# Design review: a nanobody against a stress responsive A/B barrel domain protein

The target is a stress responsive A/B barrel domain protein from Planctomycetia, possibly one domain of a longer chain: MSKGHLTHSVFFTLKDPSDENIQKLVDDCYQYLSSGEGLISLHAGARIPDLDRPVNDDQFHVALIVILESREAHDAYQEMADHITFIERNKESWASVRVFDATS

The starting binder is a nanobody (VHH) of 122 residues: EVQLQASGGGFVQPGGSLRLSCAASGSTDDISRVGWFRQAPGKEREFVSAIRLRGEETSYYADSVKGRFTISRDNSKNTVYLQMNSLRAEDTATYYCAPVYTFSSAGGKTYWGQGTQVTVSS

A model of the two together, with the target as the first chain:
Amino acid sequence: MSKGHLTHSVFFTLKDPSDENIQKLVDDCYQYLSSGEGLISLHAGARIPDLDRPVNDDQFHVALIVILESREAHDAYQEMADHITFIERNKESWASVRVFDATS
Amino acid sequence: EVQLQASGGGFVQPGGSLRLSCAASGSTDDISRVGWFRQAPGKEREFVSAIRLRGEETSYYADSVKGRFTISRDNSKNTVYLQMNSLRAEDTATYYCAPVYTFSSAGGKTYWGQGTQVTVSS
Repeated sequence: MSKGHLTHSVFFTLKDPSDENIQKLVDDCYQYLSSGEGLISLHAGARIPDLDRPVNDDQFHVALIVILESREAHDAYQEMADHITFIERNKESWASVRVFDATS
Repeated sequence: EVQLQASGGGFVQPGGSLRLSCAASGSTDDISRVGWFRQAPGKEREFVSAIRLRGEETSYYADSVKGRFTISRDNSKNTVYLQMNSLRAEDTATYYCAPVYTFSSAGGKTYWGQGTQVTVSS
């Protein structure tokens, strides 16, 4: 049975979080992850440092938010060639990655 | 700890065929997919093909090689193969095999090894 859309939220912490490295990761998100069957939208960006209320998590450098039409679209999206390329290009730069998946 | 070693490259004319081998030494228990990648001089390394090692045999291909290349596995020999048919000059590159990684591999390095050279020229 098809469920609502799947929100795939990824928060990256970089080993070396210079502005240049942050921008490179954001650019790669758009370059490699912006297509795929069932992709509704993709947004990536750097953490905004001055949005720092006590409830704001500050333990990441780049956020990637992907909306997919279904669980099946999500599973296929993660296996496509461009996703493999994205991981191989960037994984050595990550200190950690946190993933949050939710349905609507 | 697994090591993957690519071999089987060579010199071939356009339209020809080669079969590459990726032999694993050590346990493959911690890897789910093996991939082929290639790098031509002056270009970035690019994905070519991948296969799941266990369960349903599922194969993945870059658009540029679909219909010409076939990936396969022989688990009794701990070996993955890349059959390359209808080779073109643009396929000239050093070919590498490596595990296909996910977000769970954050921070890890890929060991590429020396690779195996494929040269397609008349």

The site combines a helical stretch of the target, from Glu79 to Glu92, with a hydrophobic patch that includes Val10, Phe12, Ile87, Trp94 and Val97. The binder's framework lays Phe37 and Phe47 against target Ile84 and pairs Glu44 with target Arg89, while Arg52 and Tyr60 of CDR2 engage target Glu79. CDR3 places Phe103 in the hydrophobic patch and runs past target Lys91 and Trp94.

The effect of each swap is inferred from modelled complexes, so structures and outcomes are both computed, not measured. Each round starts from the current lead, the best design up to that point. Numbering is sequential along each chain and follows no antibody scheme.

## Round 1: p.Arg33Phe/p.Gly107Thr

The pair p.Arg33Phe/p.Gly107Thr is predicted to be severely damaging. In the starting binder, Arg33 of CDR1 only grazes the target, while Gly107 of CDR3 hydrogen-bonds through its backbone to target Lys15, Lys91 and Trp94. The variant cannot be placed reliably. A branched threonine may disturb that close backbone approach, but the effects of the two swaps cannot be separated.

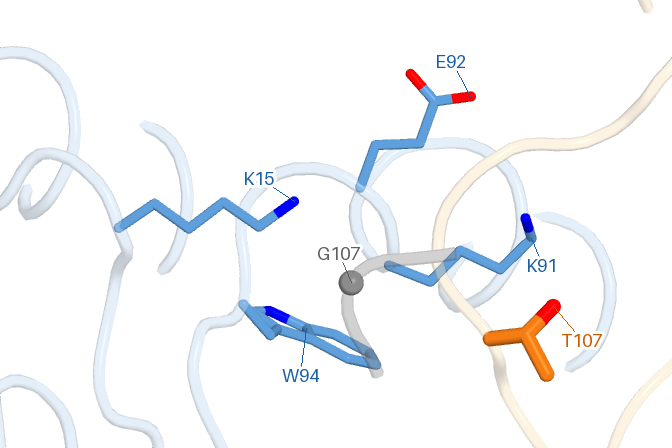
The p.Gly107Thr swap overlaid on the earlier pose, with the old residue in gray, the new one in orange and target Lys15, Lys91, Glu92 and Trp94 in blue. Each close-up shows one of several predicted models, with close polar atoms joined by dashes; the text goes by what most predictions agree on, which may be fewer bonds.

## Round 2: p.Thr102Asn/p.Thr110Asp

Predicted binding is sharply reduced by p.Thr102Asn/p.Thr110Asp. Of these CDR3 residues, Thr102 brushes target Ile87, and Thr110 hydrogen-bonds to target Glu88 and Lys91. No dependable complex emerges afterwards. Aspartate would replace a hydroxyl donor with a negative charge beside Glu88, a plausible cost, although the asparagine may also contribute.

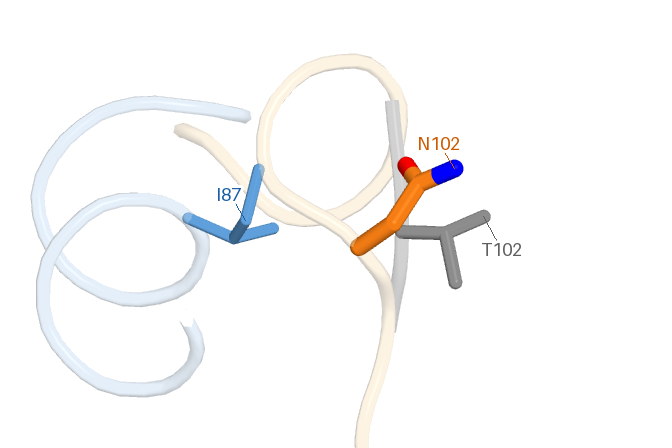
The p.Thr102Asn swap overlaid on the earlier pose, with target Ile87.

## Round 3: p.Lys109Asn

On its own, p.Lys109Asn is predicted to be highly damaging. The CDR3 lysine lies against target Glu92, and without it the binder's position becomes uncertain. Asparagine is shorter and neutral, so it probably supplies neither the reach nor the charge that suits this acidic neighbour.

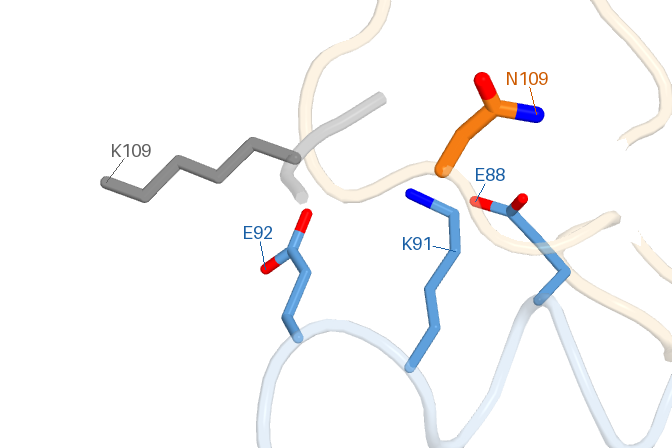
The p.Lys109Asn swap overlaid on the earlier pose, with target Glu88, Lys91 and Glu92.

## Round 4: p.Phe103Met

With p.Phe103Met, predicted binding is improved, and the variant becomes the current lead. Methionine keeps the phenylalanine's contacts with target Val10, Phe12, Ile87, Trp94 and Val97 but gives up His83 and Phe86. A flexible nonpolar chain may settle more easily into the patch, though the contacts alone do not explain the gain.

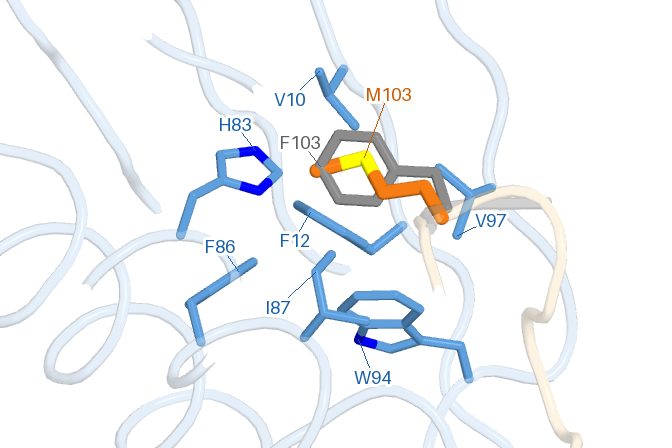
The p.Phe103Met swap among target Val10, Phe12, His83, Phe86, Ile87, Trp94 and Val97.

## Round 5: p.Val100Ile

The swap p.Val100Ile reduces predicted binding and is dropped. Either side chain at this CDR3 position rests on target Ile84, so the extra carbon gains no new partner. Binder Phe37 and Phe47 meet the same isoleucine in the starting design, which suggests there is little room to spare.

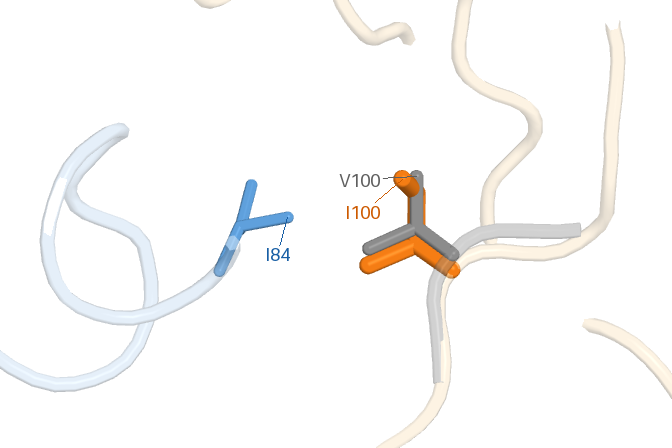
The p.Val100Ile swap beside target Ile84.

## Round 6: p.Thr102Phe

Predicted binding falls steeply with p.Thr102Phe. The binder's threonine makes only glancing contact with target Ile87, and the phenylalanine variant has no trustworthy placement. A light contact need not mean free space: the ring may crowd the target helix or shift the neighbouring binder Met103.

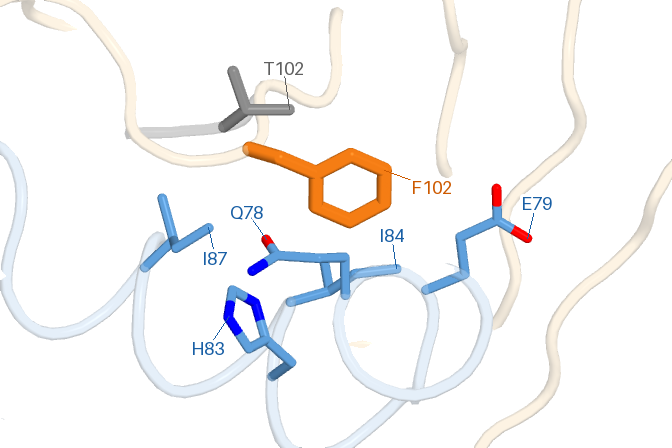
The p.Thr102Phe swap with target Gln78, Glu79, His83, Ile84 and Ile87.

## Round 7: p.Met103Asn

The swap p.Met103Asn is predicted to be strongly damaging. The binder's methionine sits among target Val10, Phe12, Ile87, Trp94 and Val97, whereas asparagine leaves the complex unresolved. A short polar amide would probably underfill this patch and shed its water without finding good hydrogen-bond partners.

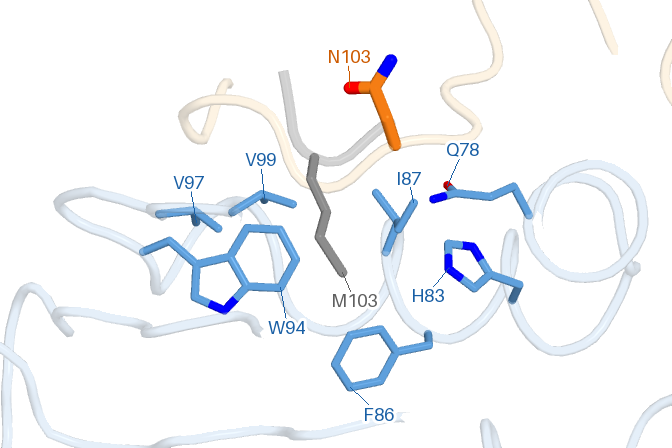
The p.Met103Asn swap with target residues including His83, Phe86, Ile87, Trp94 and Val97.

## Round 8: p.Ala106Gly

With p.Ala106Gly, predicted binding is greatly reduced. In the current lead this CDR3 alanine leans on target Trp94, and the glycine variant cannot be positioned with confidence. Losing the methyl removes a small nonpolar surface and loosens the backbone, and either could account for the result.

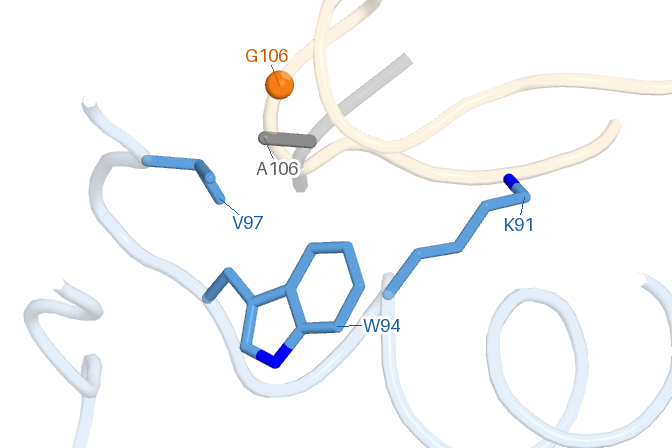
The p.Ala106Gly swap with target Lys91, Trp94 and Val97.

## Round 9: p.Gly107Met

The single swap p.Gly107Met is predicted to be very damaging. Methionine finds contacts with target Trp94, Ala95 and Ser96, but the glycine's backbone hydrogen bonds to target Lys15, Lys91 and Trp94 disappear. Binder Met103 also trades target Ile87 for Phe86. The loop appears to move to accommodate the side chain, and the new packing does not seem to repay the lost bonds.

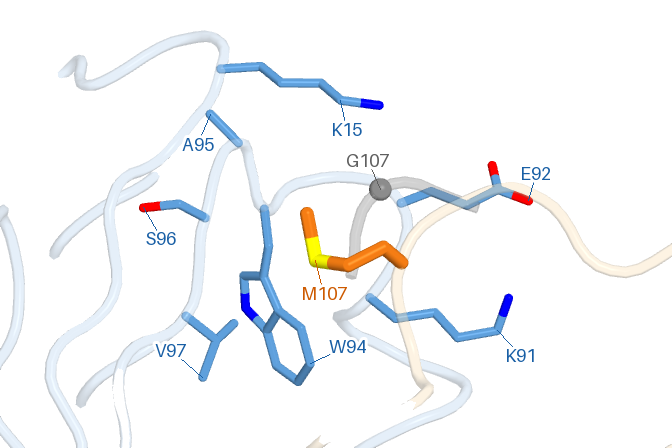
The p.Gly107Met swap with target residues including Lys15, Lys91, Trp94, Ala95 and Ser96.

## Round 10: p.Arg33Tyr/p.Tyr101Asp

Together, p.Arg33Tyr/p.Tyr101Asp leave predicted binding far below that of the current lead. There, binder Arg33 lies against target Glu79 and hydrogen-bonds to its backbone, while binder Tyr101 rests on target Lys91. The variant gives no reliable complex. Removing a positive charge and adding a negative one may suit this glutamate-rich surface poorly, and the ring against Lys91 is gone too, but neither swap can be blamed alone.

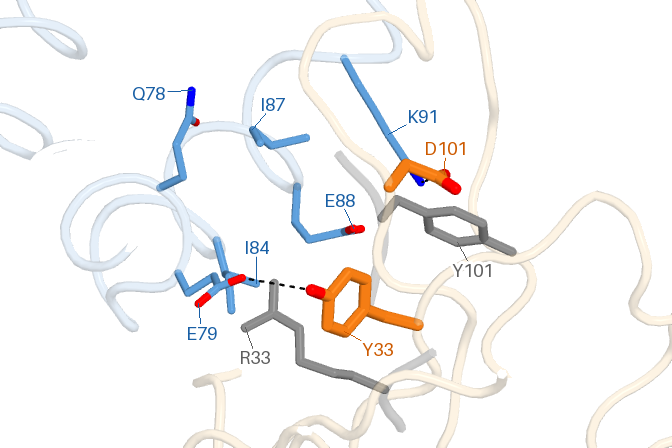
The p.Arg33Tyr/p.Tyr101Asp swaps with target Gln78, Glu79, Ile84, Ile87, Glu88 and Lys91.

## Round 11: p.Ala106Val

A large reduction in predicted binding follows p.Ala106Val. Valine touches target Ala95 and Ser96 in place of Trp94, and binder Met103 loses its contact with target Val97. The branched side chain seems to displace the loop enough to disturb its fit in the hydrophobic patch.

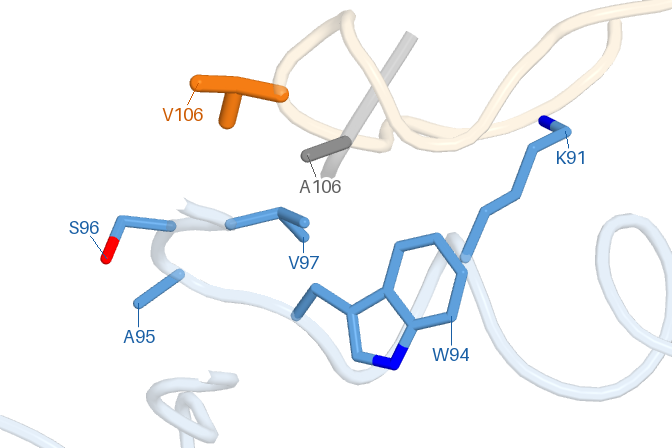
The p.Ala106Val swap with target Lys91, Trp94, Ala95, Ser96 and Val97.

## Round 12: p.Ala106Ser

The swap p.Ala106Ser is predicted to be severely damaging. It adds a hydroxyl where the binder's methyl meets target Trp94, and no convincing arrangement results. Taken with glycine and valine, serine suggests that this position needs a side chain that is both very small and nonpolar.

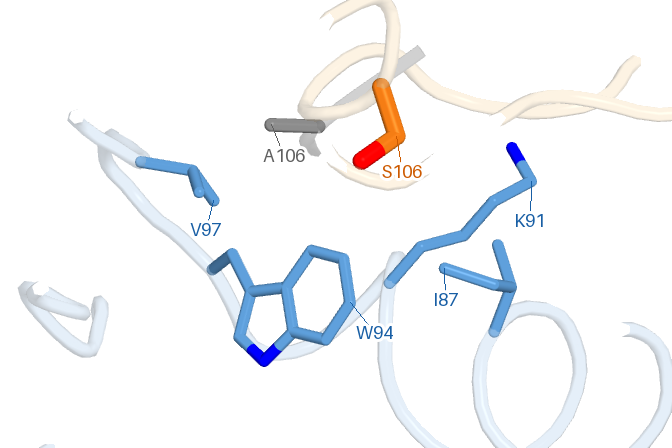
The p.Ala106Ser swap with target Ile87, Lys91, Trp94 and Val97.

## Round 13: p.Gly108Arg

The swap p.Gly108Arg is predicted to be tolerated, with binding about unchanged, and is not carried forward. Arginine keeps this CDR3 position's backbone hydrogen bond to target Lys91, and binder Ala106 picks up target Ser96. The new side chain has no partner of its own and probably points away from the target.

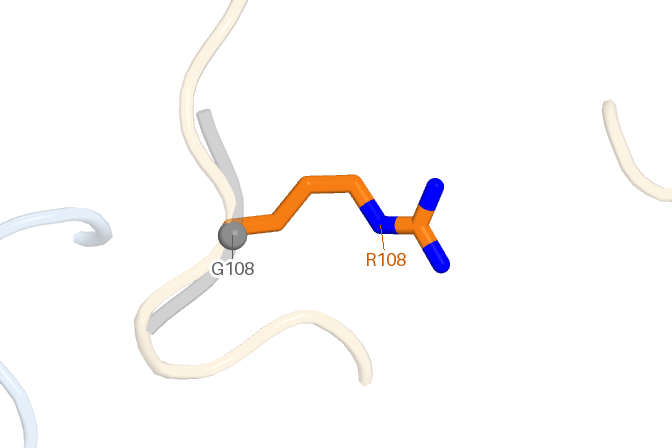
The p.Gly108Arg swap, with no target residue near enough to be drawn.

## Round 14: p.Ser105Asp

The swap p.Ser105Asp is predicted to be advantageous and joins Met103 in the current lead. Serine and aspartate at this CDR3 position both just skim target Lys91, so the contacts offer no explanation. Longer-range attraction to the lysine or a steadier loop is possible, but no salt bridge appears.

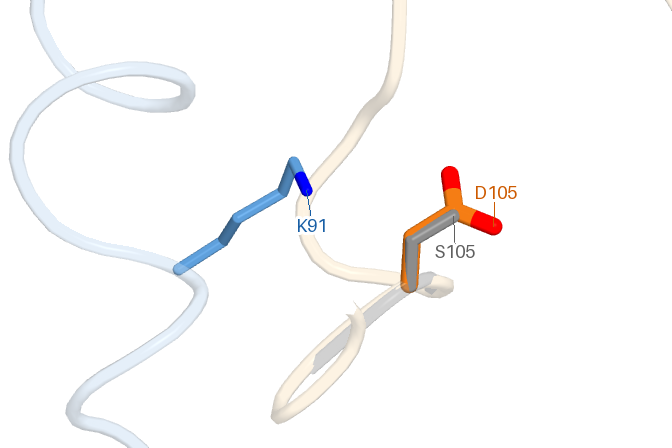
The p.Ser105Asp swap beside target Lys91.

## Round 15: p.Met103Tyr/p.Gly108Phe

Predicted binding is improved by p.Met103Tyr/p.Gly108Phe, and both swaps enter the current lead alongside Asp105. Tyrosine keeps all of the methionine's partners and adds target His83, Phe86 and Val99. Binder Phe108 retains the backbone bond to target Lys91, and binder Ala106 gains target Ser96. Fuller coverage of the hydrophobic patch is a reasonable explanation, but neither swap is tested alone, so the credit stays with the pair.

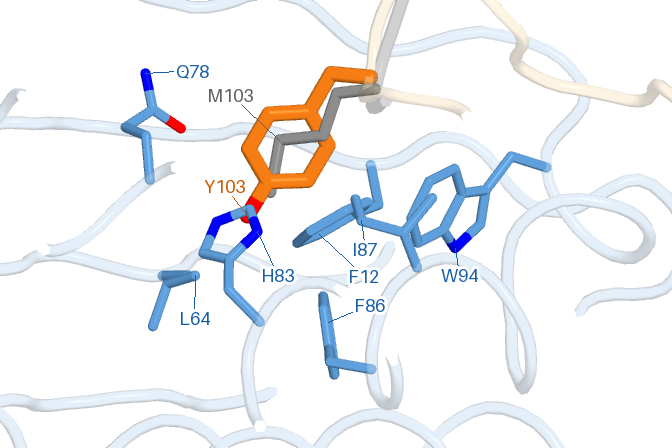
The p.Met103Tyr swap among target Phe12, Leu64, Gln78, His83, Phe86, Ile87 and Trp94.

## Round 16: p.Tyr101Arg/p.Tyr103His

The combination p.Tyr101Arg/p.Tyr103His is predicted to be highly damaging. It replaces the binder rings that meet target Lys91 and the hydrophobic patch, and the resulting complex is too uncertain to interpret. Arginine might be repelled by the lysine, and the smaller, more polar histidine might fill the patch poorly. Their shares of the loss are unknown.

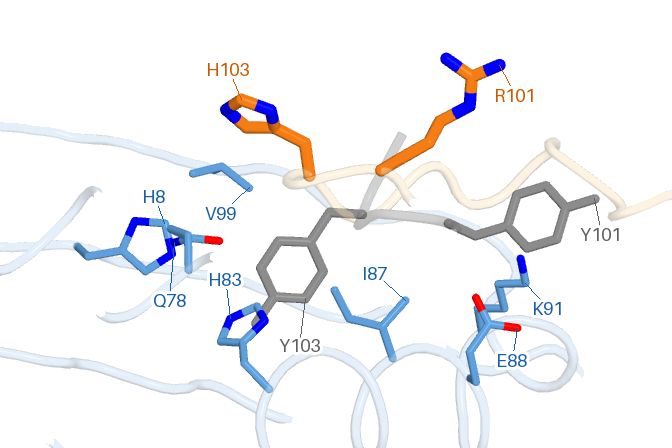
The p.Tyr101Arg/p.Tyr103His swaps with target residues including His8, His83, Ile87, Glu88, Lys91 and Val99.

## Round 17: p.Lys109Trp

With p.Lys109Trp, predicted binding drops sharply. The binder loses the lysine that lies along target Glu92, and its placement becomes doubtful. Since both a small amide and a large ring fare badly here, the position probably depends on a slender, flexible chain, a positive charge, or both.

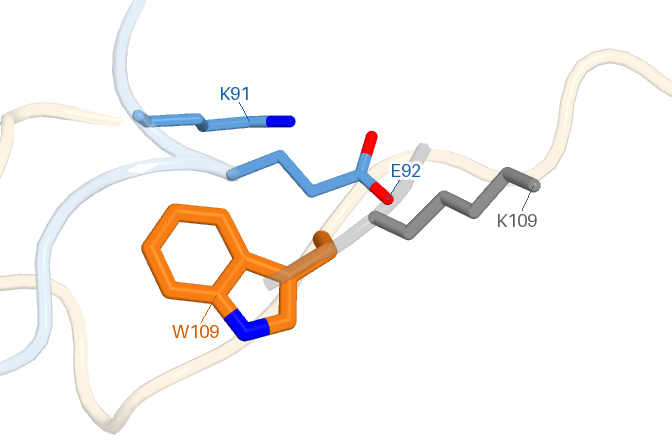
The p.Lys109Trp swap overlaid on the earlier pose, with target Lys91 and Glu92.

## Round 18: p.Thr110Glu

The swap p.Thr110Glu greatly reduces predicted binding. The binder's threonine hydrogen-bonds to target Glu88 and Lys91, while the glutamate variant yields no credible complex. A carboxylate could pair with the lysine but would be expected to repel Glu88 and could not donate a bond to it. The same reasoning fits the aspartate in round 2.

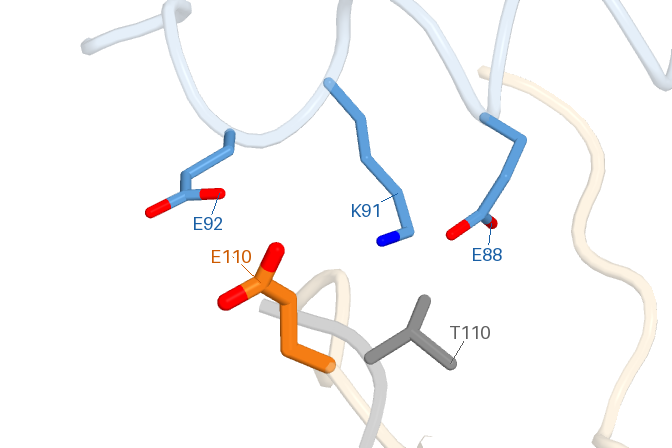
The p.Thr110Glu swap overlaid on the earlier pose, with target Glu88, Lys91 and Glu92.

## Round 19: p.Gly107Trp

The swap p.Gly107Trp is predicted to be strongly damaging. Glycine brings the binder's backbone within bonding distance of target Lys15, Lys91 and Trp94, whereas tryptophan gives no well-defined placement. In line with the threonine and methionine variants, a side chain here seems to obstruct that approach.

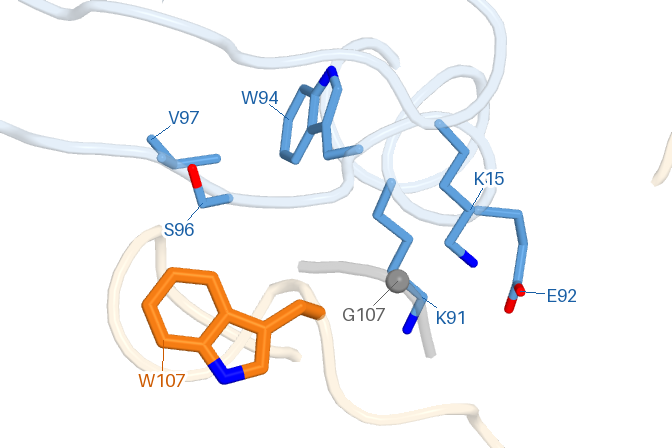
The p.Gly107Trp swap with target Lys15, Lys91, Glu92, Trp94, Ser96 and Val97.

## The final design: p.Phe103Tyr/p.Ser105Asp/p.Gly108Phe

The best design overall is the lead from round 15: EVQLQASGGGFVQPGGSLRLSCAASGSTDDISRVGWFRQAPGKEREFVSAIRLRGEETSYYADSVKGRFTISRDNSKNTVYLQMNSLRAEDTATYYCAPVYTYSDAGFKTYWGQGTQVTVSS

Its predicted binding is greatly improved over the start, and its interface is modelled with confidence. All three differences lie in CDR3, and the interim methionine at position 103 is gone.

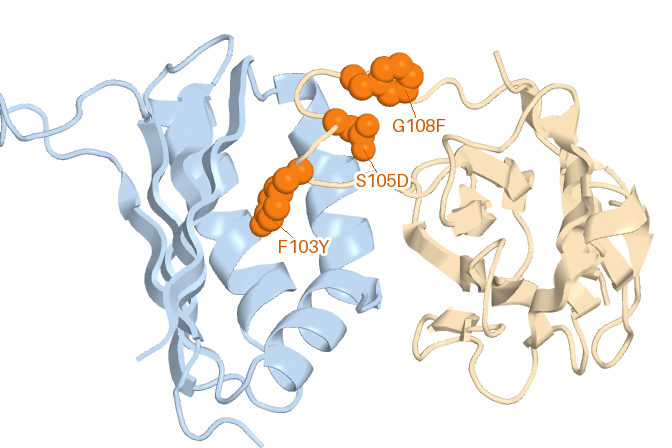
The whole final complex, with the target in pale blue, the binder in pale orange and the side chains of p.Phe103Tyr/p.Ser105Asp/p.Gly108Phe as orange spheres.

## What this target wants from a binder

The predictions favor a large, mostly nonpolar side chain at binder position 103, set against target Val10, Phe12, Ile87, Trp94 and Val97. Methionine does better than phenylalanine, and tyrosine paired with binder Phe108 does better still. Asparagine is disfavored, as is histidine when combined with binder Arg101.

Nearby, they favor keeping binder Ala106 against target Trp94 and leaving Gly107 free of a side chain, so that its backbone can bond to target Lys15, Lys91 and Trp94. Binder position 108 also bonds through its backbone, yet accepts bulky residues, so adjacent glycines need to be judged separately. Aspartate is preferred to serine at binder position 105, for reasons the contacts leave open.

Along the target's helical stretch, the favored binder keeps Val100 on Ile84, Tyr101 on Lys91, Lys109 on Glu92, and Thr110 bonded to Glu88 and Lys91. Binder Arg33 meets target Glu79, though it and Tyr101 are changed only in paired swaps. Binder Phe37, Glu44, Phe47, Arg52, Tyr60 and Trp112 complete the modelled interface and remain untested. On the binder, the predictions argue against extra bulk at 100, 102 and 107, replacing Ala106 or Lys109, and placing an acid at 110.